The target was an AAA domain-containing protein from Bacillota, possibly just one domain of it. The binding site was a mostly helical surface, edged by loops, where hydrophobic side chains lay among lysines.

The target sequence: MNDQASTLRSMVSQRDAGTHNNMRVIAVGSGKGGVGKTSFVVNLAIALSELNYRVIVLDGDLGLANVDVVFGMTAKYSIRHLLSGEKRIEDILCPVKRGIKVLPGASGMFELANLDRGQLKNVLVNLGRLEKMADVLLIDTGAGLGHTVLNFLCASDEVIVITTPEPPAMADAYGLLKSLKGQQEQLNLKIVINRIHHESEAEICFEKLEHAAKKFLGLRVNLLGWIYDDPLMGKSIMEQYPLGLANPESLAYKYIQWIAGNVTGMDQRPPSSSGGIRKLIFSILKN

The starting minibinder, 65 residues long: MERKKWTEEEIKEVLRKYFGDDPDFSDELLDELGYLFAGVDGDLDDVVEELREAAESLKDDDDDE

Predicted structure:
């Protein structure tokens, strides 16, 4: 027989769970291409899913989708179909391996600034559904320092800046930090140093970036980790099959798993209804 | 040209020589690039080209918002 008290407790539990299940938004930037950002994002998503996080990856590149290439997938719909009202967010998400979902077509995000009120309401309702579907939204930003890249970075709960130890790559990463100056107050800035051959390269690279950020920009950055140069990473890209799936025992993937563990240490933030994706959308609409 | 390891001071000298007449080149940019490129290994032509690219990247961030 139906138990009214049991039914009410179930409804309250569902509401409480939804209220406390806030999605964390993490954007990954580099300033310049060629540092392994997309491969890092894809393999970080795999490593986080192994730790039982529900992960959505947003492909923020305006050109041919780099996440699609690394996963070997083809998207049927994009953000533009969401904006037109033709599809719901669930229809646009592309499931890939390990329960990860990819949200393709970040190029449609430019159109958010031109929405009428009905379109905006529909977008916000659909974005609210992402918060119920995932624990982490990873944003693979486009290359460069354009307004779109900066909007993603500034709206995120935390920013991962990936670089390599060479001075030109460090200068590009520093340039990205400099572009965030004056907007940094709410930003959690973390550094990943890719393609090292010796641990000392990572230490020296981070120390230089940390001192430059503090001295010239007044910004605090933290080291998230480093990744050894591994030829299996290039092979995984050419084969369109992620390193963490093809060679989970590879040196590079082991260090990405270590970085994922460091990211999960930040899962202690209190629930919030005002962060992440909503902030991103309003930031885009204001510019 | 011979490859060498460039000190911060040597990088600043290169910056002043090759970019000092640029009206958008500031003392702040000089200090930033001098610090970031300290210890770079290369010949003069390579270092100048890398510094030119970095300077253009860092200057573009000061454009009118």
């Amino acid at each position: 027989m139906n138990d009214q008290a049991s039914t009410l407790r179930s409804m309250v539990s569902q509401r409480d769970a939804g209220t406390h299940n806030n999605m964390r938004v993490i954007a990954v930037g580099s300033g310049k291409g060629g540092v392994g950002k997309t491969s890092f994002v894809v393999n970080l998503a795999i490593a986080l899913s192994e730790l039982n996080y529900r992960v959505i990856v947003l492909d923020g590149d305006l050109g041919l989708a780099n996440v699609d290439v690394v996963f070997g997938m083809t998207a049927k719909y994009s953000i533009r179909h969401l904006l037109s009202g033709e599809k719901r967010i669930e229809d646009i998400l592309c499931p890939v391996k390990r329960g990860i979902k990819v949200l393709p077509g970040a190029s449609g995000m430019f159109e958010l600034a031109n929405l009428d009120r009905g379109q905006l309401k529909n977008v916000l309702v659909n974005l609210g559904r992402l918060e119920k579907m995932a624990d982490v939204l990873l944003i693979d930003t486009g290359a460069g320092l354009g307004h779109t890249v900066l909007n993603f970075l500034c709206a995120s709960d935390e920013v991962i800046v990936i670089t390599t130890p060479e001075p030109p790559a460090m200068a590009d990463a520093y340039g990205l930090l400099k572009s965030l100056k004056g907007q940094q107050e709410q930003l959690n800035l973390k550094i990943v140093i890719n393609r090292i051959h010796h641990e000392s390269e990572a230490e020296i690279c981070f120390e230089k970036l940390e001192h430059a950020a503090k001295k010239f920009l007044g910004l605090r950055v933290n080291l998230l980790g480093w990744i050894y140069d591994d030829p299996l990473m290039g092979k995984s890209i050419m084969e369109q099959y992620p390193l963490g799936l093809a060679n989970p025992e590879s040196l590079a993937y082991k260090y990405i798993q270590w970085i994922a563990g460091n990211v999960t240490g930040m899962d202690q933030r209190p629930p919030s209804s005002s962060g992440g994706i909503r902030k991103l959308i309003f930031s885009i609409l204001k510019n | 040209m011979e490859r060498k390891k460039w000190t911060e001071e040597e990088i600043k000298e290169v910056l002043r020589k090759y970019f000092g007449d640029d009206p958008d080149f500031s003392d702040e940019l000089l200090d930033e690039l001098g610090y970031l490129f300290a210890g770079v290994d290369g010949d003069l032509d390579d270092v100048v080209e890398e510094l030119r690219e970095a300077a253009e990247s860092l200057k573009d961030d000061d454009d009118d918002e």

All structures and outcomes here were computed, and none came from an assay.

At the start, the binder's second helix lay against the target's Pro167, Pro168, Ala171, Tyr174 and Phe216, and the stretch from Lys208 to Ala212. Its third helix reached the target's Pro168, Tyr174 and Ser179. Each mutation below was made in the binder, on the running best.

The first design had leucine in place of Asp31 and glutamate in place of Asp62. The modelled interface deteriorated sharply. Asp31 had rested against the target's Phe216, while Asp62 only grazed its Lys178. Leucine might seem a natural partner for an aromatic ring, but the variant could not be placed reliably, leaving no contacts to explain the loss.

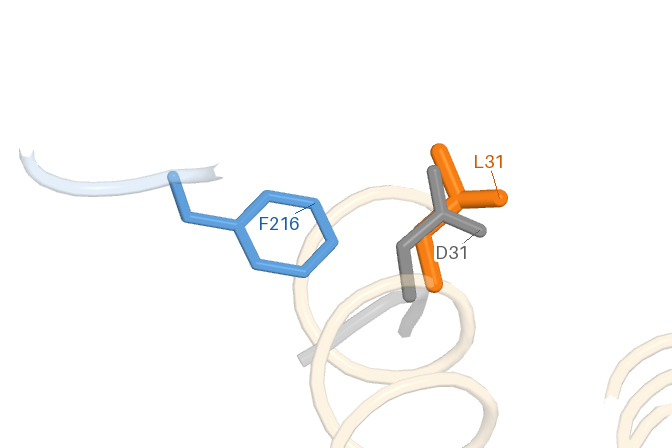
Leucine in place of Asp31 near the target's Phe216, with the old side chain gray, the new one orange and target residues blue. Dashes in these pictures mark polar contacts in a single prediction; the discussion ignores those that don't recur across predictions.

Next came isoleucine in place of Tyr35 and asparagine in place of Asp64, which were predicted to strengthen binding. Tyr35 had lain against the target's Lys208, His211 and Ala212. Isoleucine kept the first two and exchanged Ala212 for Phe216, which the binder's Glu28 now also touched. Position 64 had no lasting contact either way. A compact hydrophobic side chain may suit this patch, though neither mutation was tested alone. This became the running best.

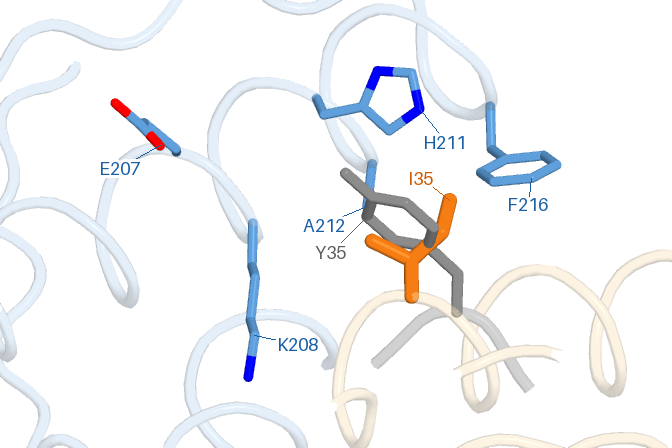
Isoleucine in place of Tyr35, with the target's Lys208, His211, Ala212 and Phe216.

The third design put threonine in place of Glu32, valine in place of Leu36, leucine in place of Phe37 and asparagine in place of Glu50. Predicted binding weakened greatly. Glu32 had hydrogen-bonded to the target's Tyr174, formed a salt bridge with its Lys178 and leaned on its Phe216. Leu36 had covered the target's Ala171 and Tyr174, and Phe37 and Glu50 had met its prolines. Every replacement was smaller and may have fallen short, but no dependable complex emerged to confirm that.

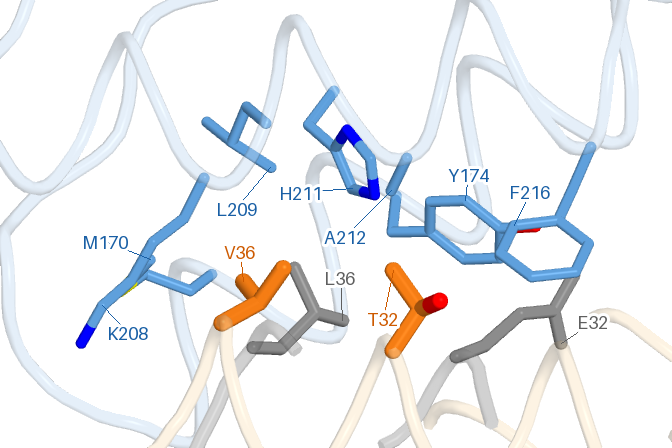
Valine in place of Leu36 and threonine in place of Glu32, with target residues including Tyr174, Lys208 and Phe216.

With alanine in place of Glu28, arginine in place of Asp31, isoleucine in place of Ala38 and valine in place of Leu58, the modelled interface deteriorated markedly. The binder shifted. Ala28 lost the target's Phe216, Arg31 only brushed it, and Val58 lost the target's Tyr174. Position 38 kept its backbone hydrogen bond to the target's Lys208. Uncovering both aromatic rings was a plausible cause.

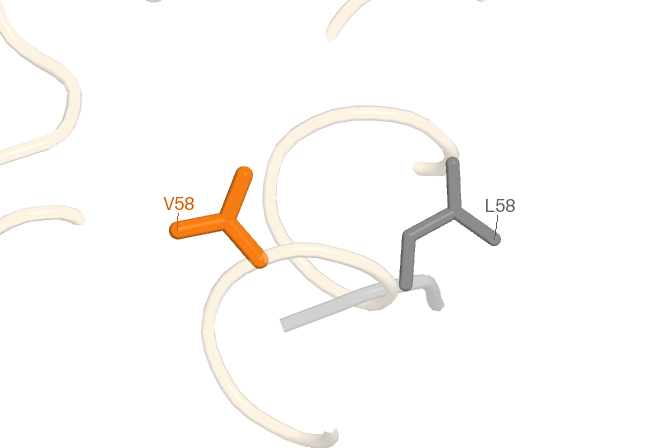
Valine in place of Leu58, with the old binder laid onto the new pose and no target residue near enough to draw.

Isoleucine in place of Leu30, alanine in place of Lys59 and alanine in place of Asp61 left predicted binding essentially unchanged. Positions 30 and 59 did not engage the target. Asp61 had by now only skimmed the target's Lys178; alanine settled against its Gly175, and the binder's Asp62 met Lys178. These contacts brought no net gain, and the running best stood.

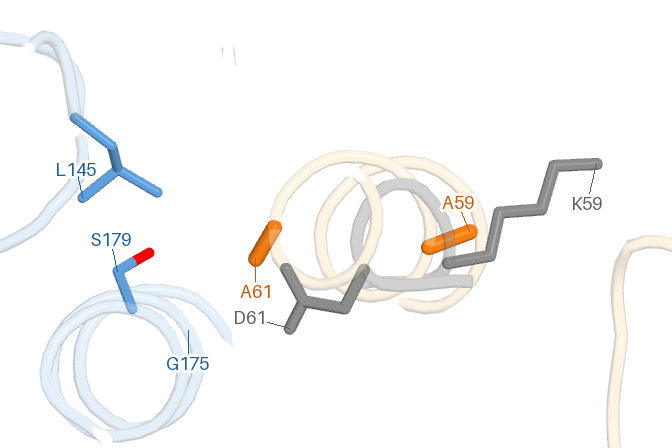
Alanine in place of Asp61 and of Lys59, with the target's Leu145, Gly175 and Ser179, and the old binder laid onto the new pose.

The sixth design carried phenylalanine in place of Asp31, histidine in place of Glu32, serine in place of Ile35 and glycine in place of Leu58. It was predicted to weaken binding severely. The original residues had all touched the target's Phe216 or Tyr174, and the variant found no trustworthy position. Likely costs included the lost negative charge beside the target's Lys178, reduced hydrophobic surface and a glycine loosening the third helix.

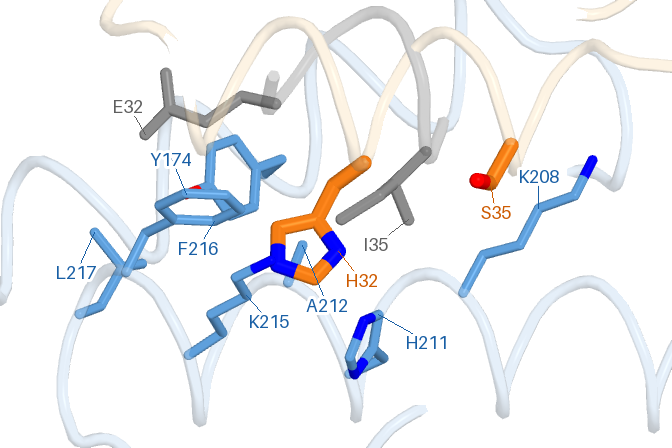
Histidine in place of Glu32 and serine in place of Ile35, laid onto the earlier pose near the target's Tyr174, His211 and Phe216.

Then came glutamine in place of Glu28, threonine in place of Ser57 and, again, alanine in place of Asp61. The modelled interface improved. Gln28 stayed against the target's Phe216. Serine had merely approached the target's Lys32 and Asp172, whereas threonine hydrogen-bonded to Lys32. Ala61 nestled against the target's Gly175 and Lys178, and the binder's Asp62 again met that lysine. Since Ala61 had already appeared without a gain, the new hydrogen bond was a plausible contributor. All three mutations entered the running best.

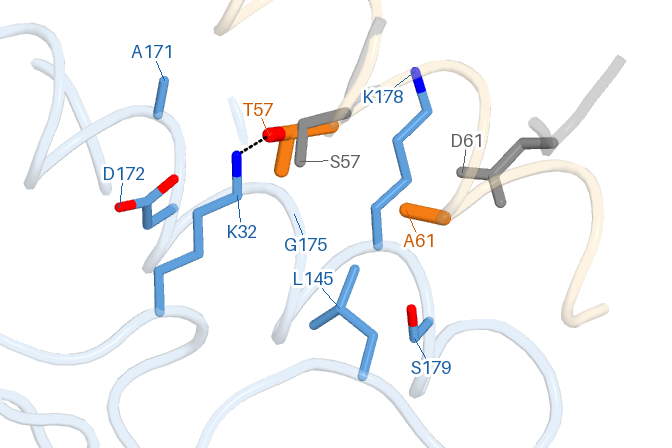
Alanine in place of Asp61 and threonine in place of Ser57, with the target's Lys32, Asp172, Gly175 and Lys178, and the old binder laid onto the new pose.

The eighth design had tyrosine in place of Phe37, tyrosine in place of Asp41 and glutamine in place of Glu65. The modelled interface held roughly level. Phe37 had touched the target's Pro167, and tyrosine added Pro168, in keeping with the way aromatic rings stack on prolines. Gln65 gained a hydrogen bond to the backbone of the target's Lys178, while position 41 stayed out of contact. None was kept.

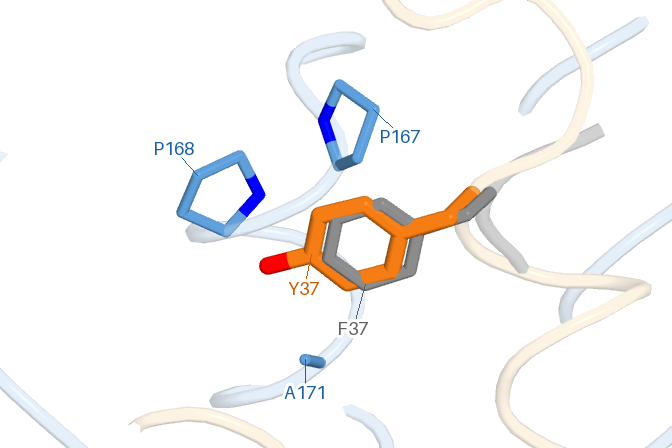
Tyrosine in place of Phe37, with the target's Pro167, Pro168 and Ala171.

Lysine in place of Leu36, methionine in place of Phe37, isoleucine in place of Val40 and asparagine in place of Leu58 were predicted to weaken binding greatly. Both leucines had lain against the target's Tyr174, and Phe37 and Val40 against its Pro167. The variant's placement was too uncertain to read, but charged and polar groups probably suited this hydrophobic surface poorly.

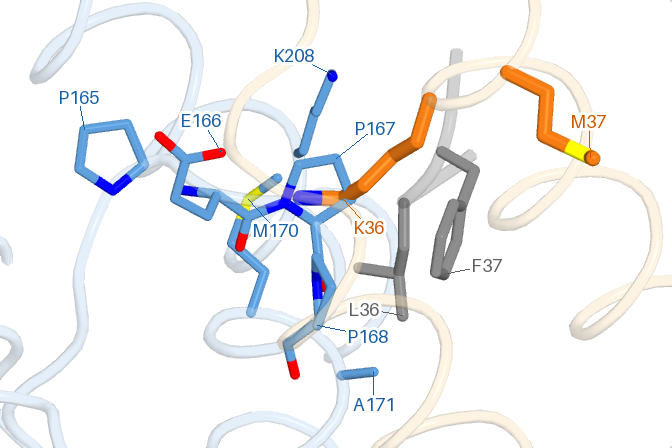
Lysine in place of Leu36 and methionine in place of Phe37, laid onto the earlier pose near the target's Pro167, Ala171 and Lys208.

The tenth design used aspartate in place of Glu32, proline in place of Ala38 and alanine in place of Leu58. Its modelled interface deteriorated drastically. No reliable arrangement was found, so the reasons remained inferences. Aspartate kept the charge but perhaps lacked the reach to join the target's Tyr174 and Lys178. Proline could have distorted the backbone that bonded to the target's Lys208, and alanine offered Tyr174 little surface.

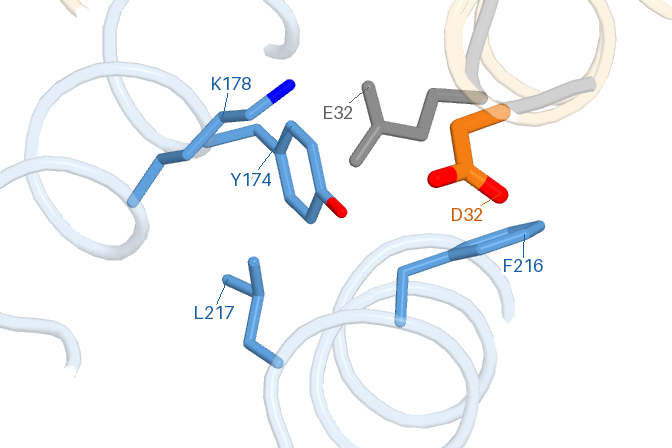
Aspartate in place of Glu32, laid onto the earlier pose near the target's Tyr174, Lys178 and Phe216.

With tyrosine in place of Gln28, leucine in place of Val40, methionine in place of Glu53 and glutamine in place of Ala61, predicted binding weakened substantially. Yet Tyr28 added a hydrogen bond to the backbone of the target's Phe216, Leu40 kept its Pro167, and Gln61 reached its Leu145 and Ser179. Met53 stayed clear. Meanwhile the binder's Ile35 lost the target's Lys208, and positions 61 and 62 lost its Lys178. Larger side chains may have disturbed the fit, but the contacts did not fully explain so large a drop.

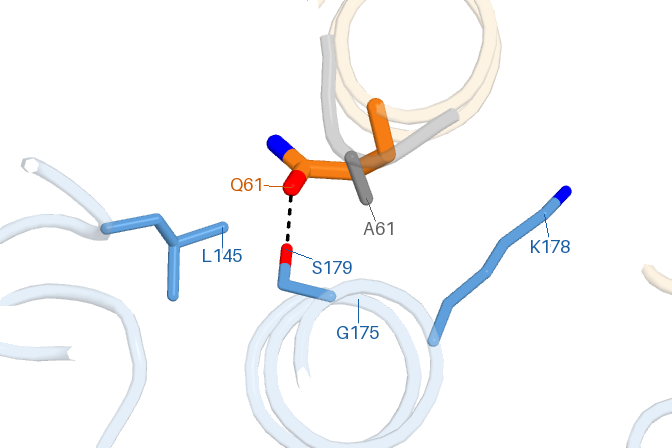
Glutamine in place of Ala61, with the target's Leu145, Gly175, Lys178 and Ser179.

The twelfth design revisited tyrosine in place of Phe37 and glutamine in place of Glu65. Predicted binding hardly moved. Tyr37 again spanned the target's Pro167 and Pro168, and Gln65 bonded to the backbone of its Lys178, now also touching its Lys181. The pair fared alike with or without Tyr41, suggesting that position 41 mattered little. The running best stayed.

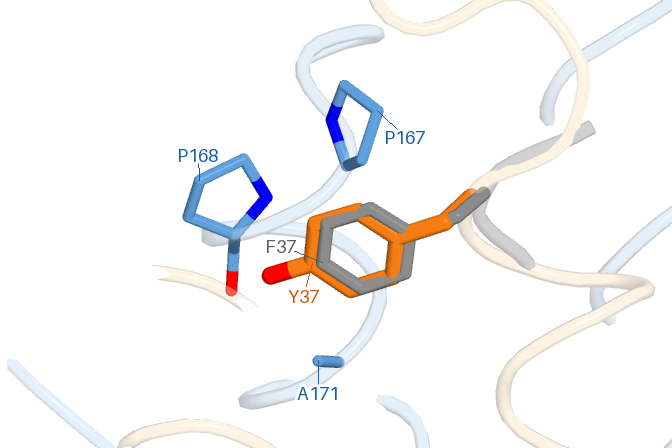
Tyrosine in place of Phe37, beside the target's Pro167, Pro168 and Ala171.

Glutamine in place of Glu50, Asp60 and Glu65, together with leucine in place of Ala55, was predicted to strengthen binding. Gln50 remained against the target's Pro168, Gln60 newly reached its Leu145, and Gln65 made the same backbone bond as before. Leu55 made no lasting contact. The binder's Phe37 gained the target's Pro168, and its Asn64 met the target's Leu150 and hydrogen-bonded to Ser179. Neutral amides may have let the third helix settle against this partly hydrophobic edge, though no single mutation could be credited. This became the running best.

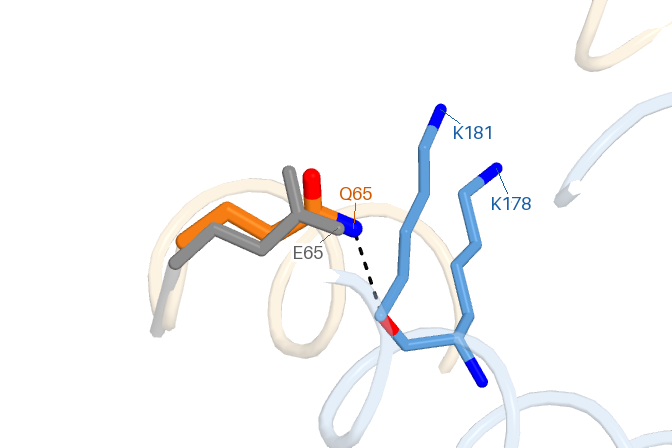
Glutamine in place of Glu65, with the target's Lys178 and Lys181.

Next, leucine in place of Glu32 and tyrosine in place of Gln65 made the modelled interface deteriorate steeply. Leucine still touched the target's Tyr174 and Phe216, but could form neither the hydrogen bond nor the salt bridge. Tyr65 gave up the bond to the target's Lys178 backbone and only grazed its His147 and Leu150. The binder's Leu36 moved from the target's Tyr174 toward Met170 and Lys208, and contacts at binder positions 60 and 61 were lost. Hydrophobic contact apparently could not replace the polar links, although the two mutations were not separated.

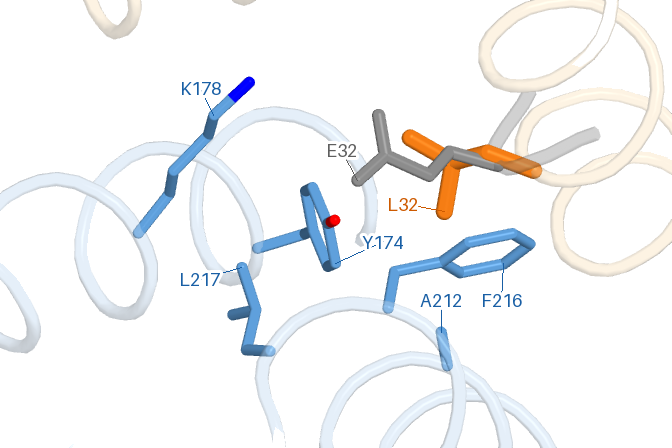
Leucine in place of Glu32, with the target's Tyr174, Lys178 and Phe216.

The best overall was the thirteenth design, combining Gln28, Ile35, Gln50, Leu55, Thr57, Gln60, Ala61, Asn64 and Gln65. Its interface was modelled with confidence, and it was predicted to bind far more strongly than the start.

Its sequence: MERKKWTEEEIKEVLRKYFGDDPDFSDQLLDELGILFAGVDGDLDDVVEQLREALETLKQADDNQ

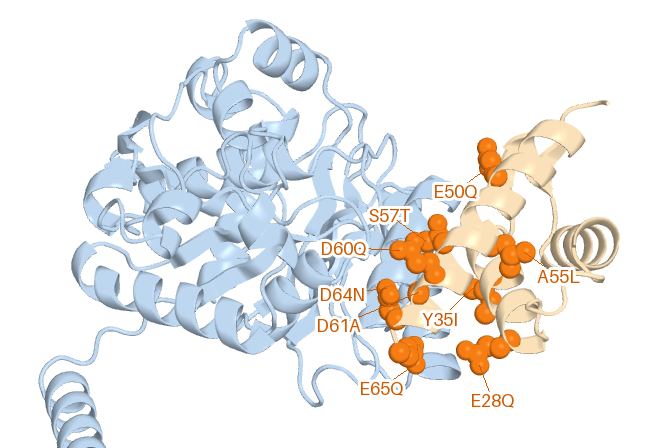
The final complex, with the target pale blue, the binder pale orange and side chains that differ from the start as orange spheres.

So what did this target want from a binder? The predictions favored glutamate at binder position 32, long and charged enough to link the target's Tyr174 and Lys178. They favored leucines at 36 and 58 against Tyr174, with Gln28, Asp31 and Ile35 around the target's Phe216. An aromatic ring at 37 and valine at 40 suited the target's proline patch, beside Ala38 and its backbone bond to the target's Lys208.

Along the third helix and tail, the predictions favored threonine at 57 for the target's Lys32, a small residue at 61 against its Gly175, aspartate at 62 for its Lys178, and neutral amides at 50, 60, 64 and 65. They argued against shortening or neutralizing Glu32, replacing Asp31, and making either leucine smaller or polar. Every design that did so fared far worse in the models, though always with other mutations alongside.